Student: The target is an excisionase from Leptotrichiaceae, possibly just one domain of it: MKITLTVKEAAEFTKLGEQQIRVGLQRKILPFGIAIGKPSKTRKDFIVYRYHIPIKKVEDYMGIKYDDYLKNIV

The starting binder is a nanobody, numbered sequentially along its chain: QVQLVESGGGSVQAGGSLRLSCAASGSISSINAMGWFRQAPGKEREGVAALFPRFGITYYADSVKGRFTVSLDNAKNTVYLQMNSLKPEDTALYYCAARSRRGPGWNRAEFYDYWGQGTQVTVSA

Predicted complex (target, then binder):
């Protein structure tokens, strides 16, 4: 059962750019997910980000059910 | 910035049909949904139907599914509500509404920024 989206999937659904989503989550501008940063174990002074994007939060942002969107993109 | 002009209301006997129109003008490129709400005397305003133009997705209240159809004529920037098999319970003031902001649900009036003046629909038994 799918409960989260990747950045790519969220970009396709919302019509936002992937980098726009990454920056928007890092800066807490976008309301539908979080960016989780960790120091790199191999690159000094580098932060590796992972993103958590719940489908329900993207749906609340859009006003559209994700399943309905999928049916319409054929 | 967006103007909505409604037409098509009137009186009809139960079982009849009406088509409401809502012409939109102004800064319409910012609109992410258009829809219809209704309010009967002594009742709360409720969402009837909505269309998300960029996605081609429509939603309907359960009480009108199969009887009402919302559609958009992109060339005229006009949203229609075709109302078939009308019942006395459909009697209400019908509003066209549009939204440019994000928010949950298709039927939450507080997320609709622009409103028409309303058009009366009266269905007699």
């Amino acid at each position: 059962m799918k409960i989260t989206l990747t950045v790519k999937e969220a970009a396709e659904f919302t019509k936002l750019g992937e980098q726009q989503i990454r920056v928007g989550l890092q800066r807490k501008i976008l309301p539908f997910g979080i960016a989780i940063g960790k120091p790199s174990k191999t690159r000094k002074d580098f932060i590796v980000y992972r993103y958590h994007i719940p489908i329900k939060k993207v749906e609340d942002y859009m006003g559209i059910k994700y399943d309905d969107y999928l049916k319409n993109i054929v | 910035q967006v103007q909505l002009v409604e037409s098509g209301g009137g009186s009809v006997q139960a079982g009849g049909s009406l088509r409401l129109s809502c012409a939109a003008s102004g800064s319409i490129s910012s609109i992410n949904a258009m829809g219809w709400f209704r309010q009967a005397p002594g009742k709360e305003r409720e969402g009837v139907a909505a269309l998300f133009p960029r996605f081609g997705i429509t939603y309907y209240a359960d009480s009108v599914k199969g009887r009402f159809t919302v559609s958009l004529d992109n060339a005229k920037n006009t949203v229609y509500l075709q109302m078939n098999s009308l019942k006395p319970e459909d009697t209400a003031l019908y509003y066209c509404a549009a939204r440019s902001r994000r928010g949950p649900g298709w039927n939450r009036a507080e997320f609709y920024d622009y409103w028409g003046q309303g058009t009366q629909v009266t269905v007699s038994a």

Where do they meet?

Tutor: The target offers helical residues Phe13, Thr14, Asp60, Tyr61, Met62, Asp68, Tyr69 and Asn72, and loop residues Lys15, Gly63, Ile64 and Lys65. The nanobody approaches with Phe52, Arg54, Phe55, Ile57 and Tyr59 in its CDR2 loop, and Arg102, Gly103 and Pro104 in CDR3. Every structure and binding effect here is computed, not measured. All substitutions are in the binder, and each design is built on and compared with the best so far, the baseline.

Student: Does changing arginine 54 to serine, phenylalanine 55 to histidine and isoleucine 57 to phenylalanine hurt binding?

Tutor: Yes, predicted binding suffers badly. In the baseline, Arg54 lies against the target's Lys15, Phe55 against its Lys15, Met62, Ile64 and Tyr69, and Ile57 against its Asp68, Tyr69 and Asn72. The variant has no reliable placement, and no single substitution can be blamed.

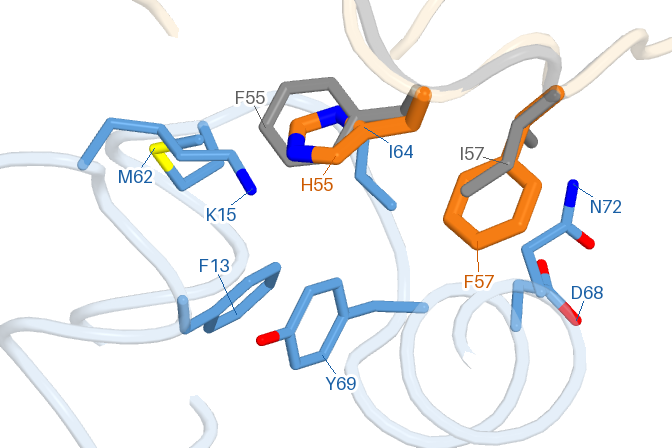
Phenylalanine 55 to histidine and isoleucine 57 to phenylalanine, overlaid on the baseline pose, with old side chains gray, new ones orange and target residues, including Met62 and Tyr69, blue. Each close-up shows one of several predicted models, with close polar atoms joined by dashes; only those that persist from model to model count as bonds in the text.

Student: Is binding diminished with arginine 102 to methionine and proline 104 to arginine?

Tutor: Yes, greatly, in the prediction. The original residues rest on the target's Tyr61 and Asp60, respectively. Arginine might seem a good partner for that aspartate, but no convincing complex forms.

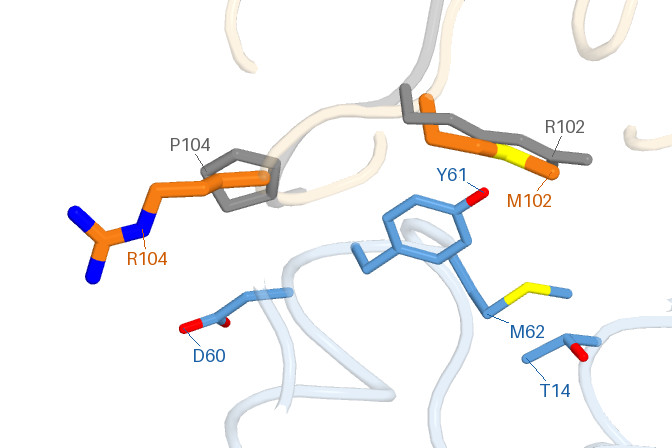
Arginine 102 to methionine and proline 104 to arginine, near target Asp60 and Tyr61.

Student: Does phenylalanine 52 to valine leave binding intact?

Tutor: No, it is predicted to impair it severely, leaving the pose uncertain. The ring covers the target's Gly63 and Ile64. Valine is also hydrophobic, but probably too short to reach them.

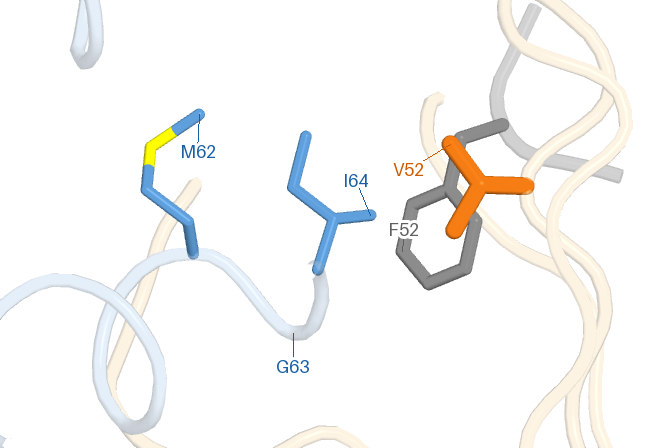
Phenylalanine 52 to valine, beside target Gly63 and Ile64.

Student: Do tyrosine 59 to lysine, arginine 102 to leucine and glycine 103 to valine hurt?

Tutor: Yes, modelled binding falls steeply, with no dependable pose. Tyr59 touches the target's Ile64 and Asp68, and hydrogen-bonds to Asp68 and the Lys65 backbone. Arg102 leans on the target's Tyr61, with which Gly103 shares a backbone hydrogen bond. Disturbing either loop could be responsible.

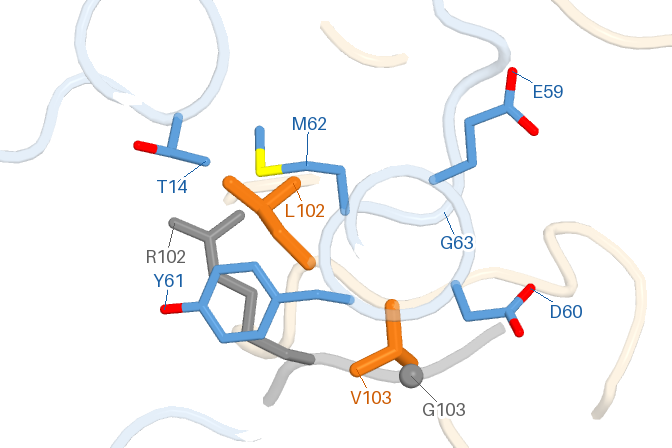
Arginine 102 to leucine and glycine 103 to valine, overlaid on the baseline pose near target Tyr61.

Student: Is binding diminished by arginine 54 to lysine with proline 104 to arginine?

Tutor: Yes, the expected loss is large. The contacts with the target's Lys15 and Asp60 give way to an unresolved pose. Lysine preserves the charge at 54, so suspicion falls on replacing the proline, though that isn't isolated here.

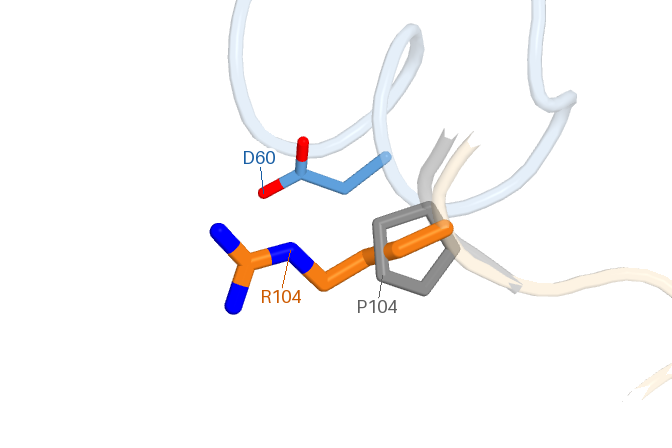
Proline 104 to arginine, next to target Asp60.

Student: Does tyrosine 59 to serine leave binding intact?

Tutor: No, predicted binding is far weaker, and the binder has no clear position. Serine keeps a hydroxyl, but it probably can neither reach the target's Lys65 and Asp68 nor cover Ile64 as the ring does.

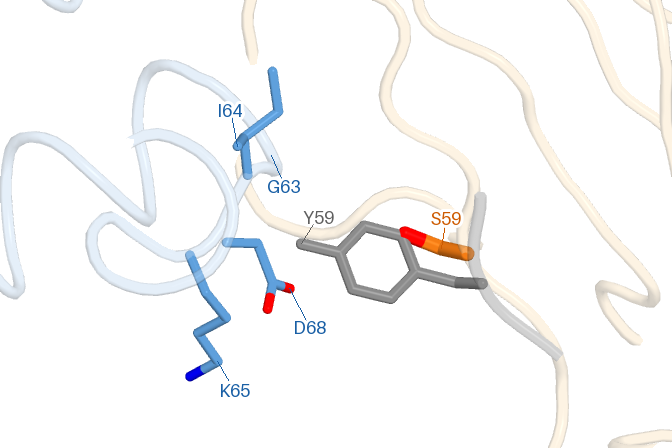
Tyrosine 59 to serine, with target Ile64, Lys65 and Asp68.

Student: Does proline 104 to leucine hurt?

Tutor: Yes, heavily, according to the prediction, which yields no trustworthy complex. Proline's modest contact with the target's Asp60 hardly explains that. Its ring restricts the backbone, so it may hold CDR3 in shape.

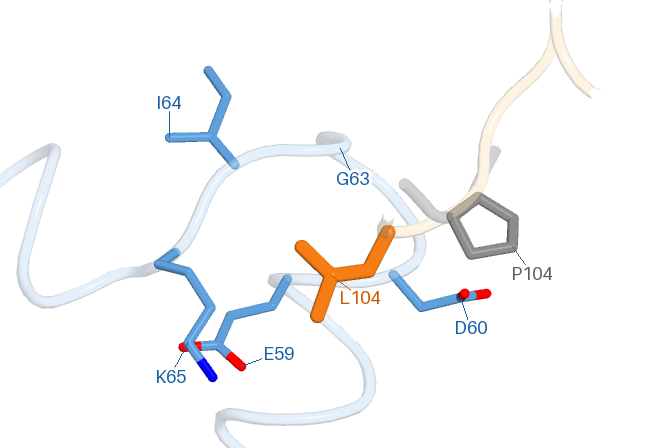
Proline 104 to leucine, near target Asp60 and Gly63.

Student: Is binding diminished with phenylalanine 52 to threonine and glycine 105 to leucine?

Tutor: Yes, computed binding drops sharply, and the pose is undetermined. Threonine, like valine, removes the ring from the target's Gly63 and Ile64. The binder's Gly105 only grazes Gly63, and leucine's own effect is unknown.

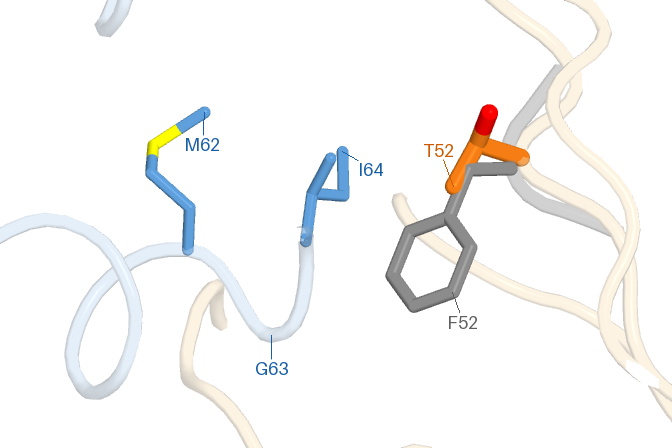
Phenylalanine 52 to threonine, overlaid on the baseline pose by target Gly63 and Ile64.

Student: Do isoleucine 57 to glutamine, tyrosine 59 to lysine and proline 104 to alanine leave binding intact?

Tutor: No, they are predicted to impair it greatly, with no credible placement. They disturb packing against the target's Tyr69 and Asp60, and the hydrogen bonds to its Lys65 and Asp68. Lysine could in principle pair with Asp68, but nothing suggests it does.

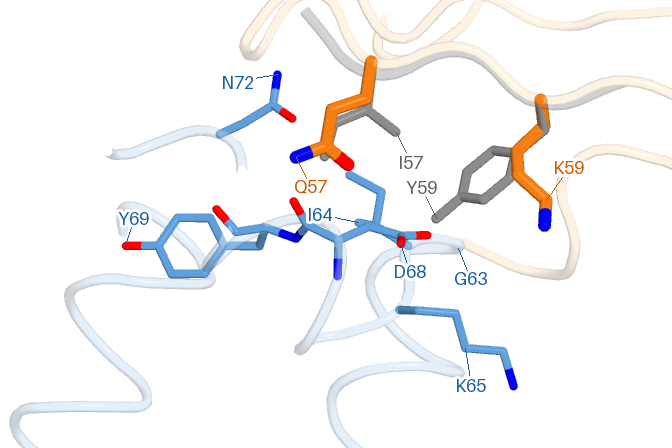
Isoleucine 57 to glutamine and tyrosine 59 to lysine, overlaid on the baseline pose near target Asp68 and Tyr69.

Student: Does isoleucine 57 to histidine hurt?

Tutor: Yes, modelled binding is much worse, and no pose is convincing. Isoleucine nestles against the target's Asp68, Tyr69 and Asn72. A flat, polar ring presumably fits there less well than a branched hydrocarbon.

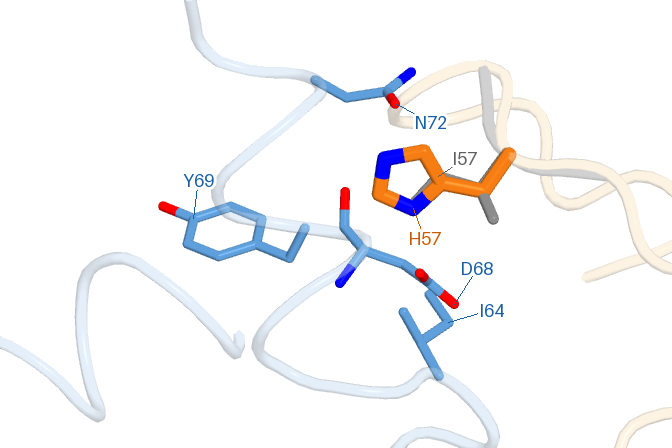
Isoleucine 57 to histidine, overlaid on the baseline pose with target Asp68, Tyr69 and Asn72.

Student: Is binding diminished in the phenylalanine 55 to tyrosine variant?

Tutor: No, it is predicted to be enhanced, and this becomes the baseline. The ring still meets the target's Lys15, Met62, Ile64 and Tyr69, and now Phe13 too. Tyr55 also hydrogen-bonds to the backbone of the target's Phe13 and Thr14, and through its own backbone to Asn72. The binder's Gly103 gains a backbone bond to the target's Gly63. The added hydroxyl seems to find polar partners without costing any packing.

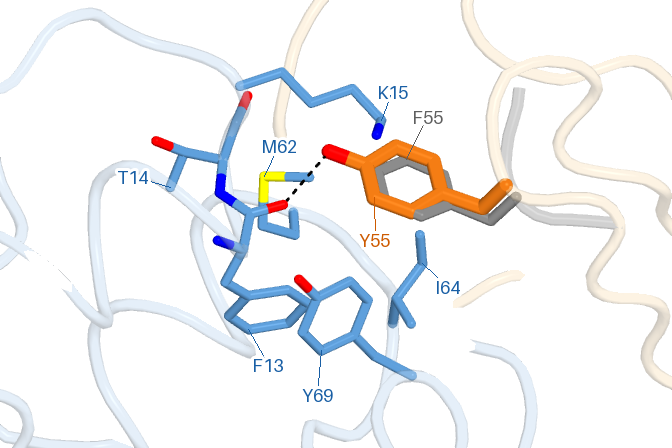
Phenylalanine 55 to tyrosine, among target Phe13, Thr14, Lys15, Met62, Ile64 and Tyr69.

Student: Does glycine 103 to aspartate leave binding intact?

Tutor: No, expected binding is severely impaired, and the placement becomes unreliable. Glycine bonds backbone to backbone with the target's Tyr61 and Gly63. A side chain may obstruct that close approach, and this one also brings negative charge near the target's Asp60.

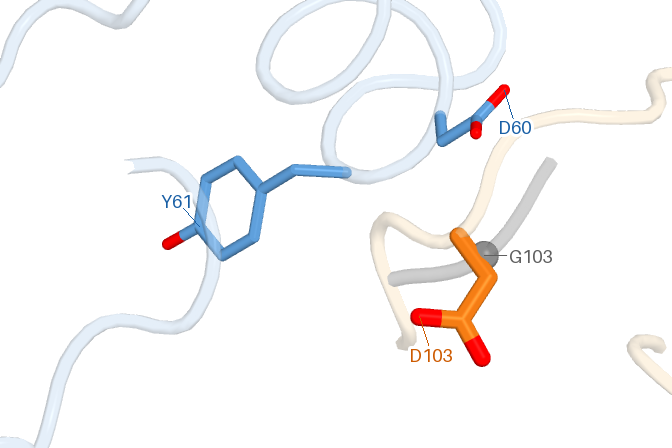
Glycine 103 to aspartate, overlaid on the baseline pose beside target Asp60 and Tyr61.

Student: Do phenylalanine 52 to arginine, tyrosine 55 to histidine and glycine 105 to leucine hurt?

Tutor: Yes, the predicted damage is large, and no clear complex emerges. Both rings against the target's Ile64 give way to more polar groups, while position 105 gains bulk near its Gly63. Their shares can't be separated.

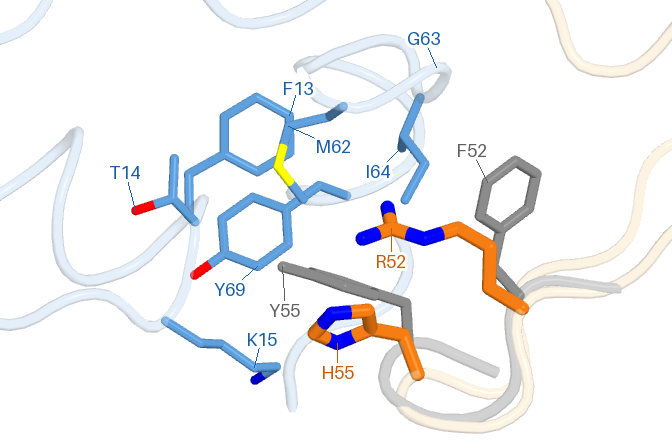
Tyrosine 55 to histidine and phenylalanine 52 to arginine, overlaid on the baseline pose around target Met62 and Ile64.

Student: Is binding diminished with tyrosine 55 to lysine?

Tutor: Yes, drastically in the prediction, with the pose left in doubt. Lysine lacks the broad face that tyrosine presents to the target's Met62, Ile64 and Tyr69, and its charge might be repelled by the target's Lys15.

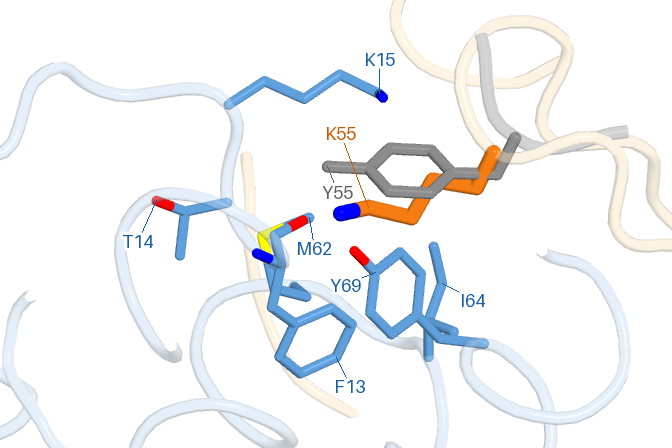
Tyrosine 55 to lysine, overlaid on the baseline pose near target Lys15, Met62 and Tyr69.

Student: Does the opposite charge, tyrosine 55 to glutamate, leave binding intact?

Tutor: No, computed binding is again far poorer. Glutamate touches only the target's Ile64, which the binder's Ile57 now also meets. Tyrosine's hydrogen bonds and other packing vanish. Since both charges fare badly, the missing ring is the likelier cause.

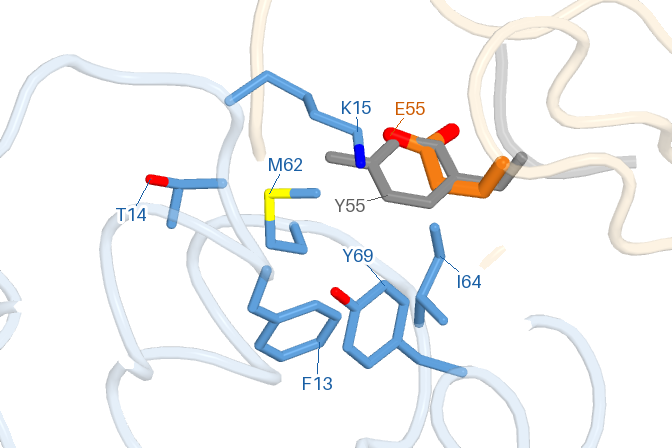
Tyrosine 55 to glutamate, with target Lys15, Met62, Ile64 and Tyr69.

Student: Do asparagine 32 to tyrosine and arginine 102 to proline hurt?

Tutor: No, they are predicted to help, and both join the baseline. In CDR1, Asn32 has no consistent contact, whereas tyrosine lies against the target's Met62 and hydrogen-bonds to its backbone. Proline keeps arginine's contact with the target's Tyr61 and may stiffen CDR3. Either or both could supply the gain.

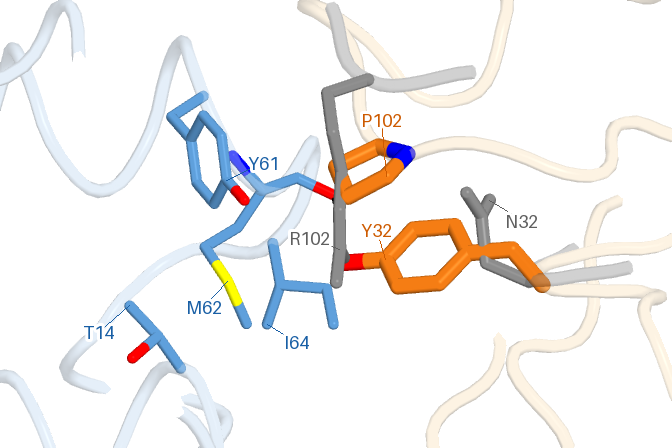
Arginine 102 to proline and asparagine 32 to tyrosine, near target Tyr61 and Met62.

Student: Is binding diminished with phenylalanine 52 to methionine, tyrosine 59 to lysine and proline 104 to aspartate?

Tutor: Yes, greatly, as modelled, and the binder's position is uncertain. Two rings leave the target's Ile64, and tyrosine's bonds to its Lys65 and Asp68 go too. Pro104 only brushes the target's Asp60 and Gly63 in this baseline, but aspartate could repel Asp60. Any of these might contribute.

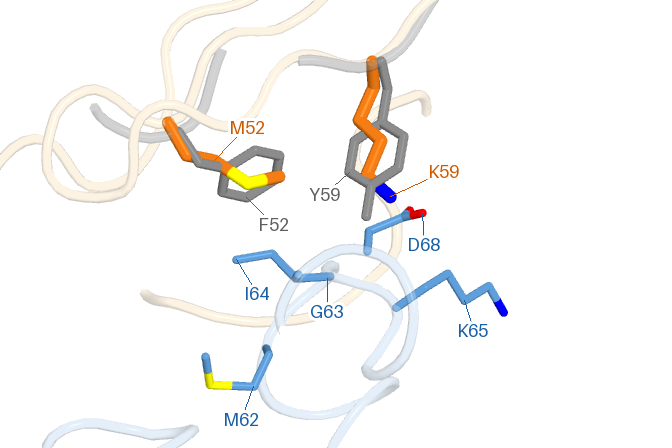
Tyrosine 59 to lysine and phenylalanine 52 to methionine, overlaid on the baseline pose by target Ile64, Lys65 and Asp68.

Student: Do methionine 34 to tyrosine, arginine 54 to glycine and phenylalanine 111 to leucine leave binding intact?

Tutor: Yes, and they improve it in the prediction, so all three enter the baseline. Arg54 presses against the target's similarly charged Lys15, while glycine scarcely reaches it. Relieving that repulsion may help, although serine at 54 did not rescue the first design. Positions 34 and 111 make no lasting target contact before or after, yet could act indirectly. The gain comes despite the binder's Tyr55 losing its bond to the target's Thr14.

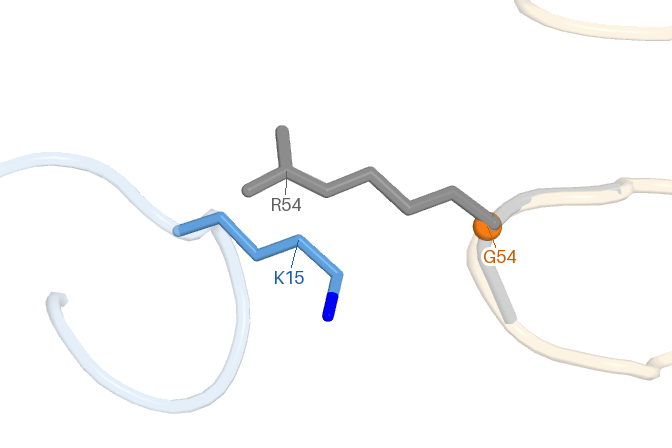
Arginine 54 to glycine, beside target Lys15.

Student: Do phenylalanine 52 to tyrosine and tyrosine 59 to leucine hurt?

Tutor: Yes, predicted binding is far worse. The ring at 52 still meets the target's Ile64, but leucine loses tyrosine's hold on Ile64, Lys65 and Asp68, making it the likelier cause. The binder's Tyr55 regains its bond to the target's Thr14, and its Ile57 reaches Ile64, without making up the loss.

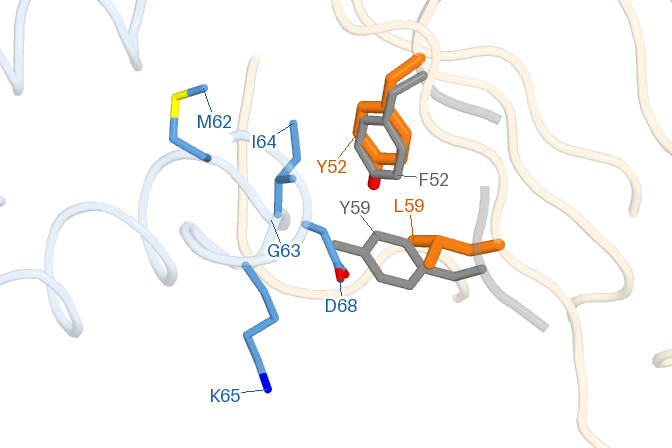
Tyrosine 59 to leucine and phenylalanine 52 to tyrosine, with target Ile64, Lys65 and Asp68.

Student: Which design is best overall?

Tutor: The one carrying Tyr32, Tyr34, Gly54, Tyr55, Pro102 and Leu111. Its modelled interface is confident, and its predicted binding is far better than the start's: QVQLVESGGGSVQAGGSLRLSCAASGSISSIYAYGWFRQAPGKEREGVAALFPGYGITYYADSVKGRFTVSLDNAKNTVYLQMNSLKPEDTALYYCAARSRPGPGWNRAELYDYWGQGTQVTVSA

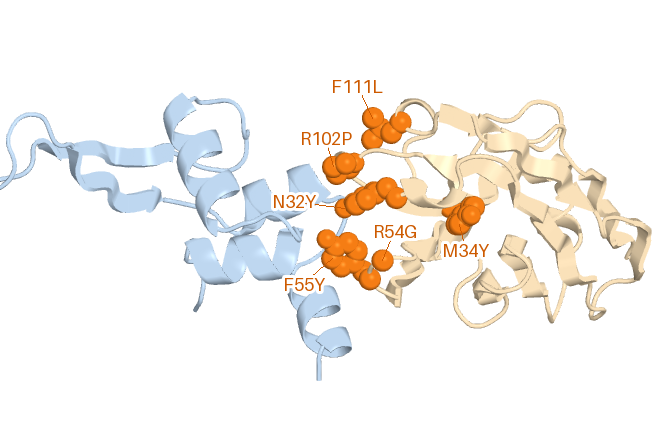
The whole final complex, with the target pale blue, the binder pale orange and side chains that differ from the start as orange spheres.

Student: So what does this target want from a binder?

Tutor: The predictions favor aromatic rings around the target's Met62 and Ile64, supported by hydrogen bonds to its backbone. In the binder, that means phenylalanine at 52 against Ile64, tyrosine at 55 reaching the Phe13 backbone, and tyrosine at 59 bonding to Lys65 and Asp68. Isoleucine at 57 suits the target's Asp68 and Tyr69, while the backbone of the binder's Gly56 bonds to Asn72. In CDR3, they favor glycine at 103, for backbone pairing with the target's Tyr61 and Gly63, and proline at 104. Tyrosine at 32, proline at 102 and glycine at 54 belong to favored combinations, as do Tyr34 and Leu111, but none is tested alone.

They disfavor small side chains at 52 or 59, either charge at 55, histidine at 57, aspartate at 103 and replacing the proline at 104. More tentatively, avoid positive charge beside the target's Lys15.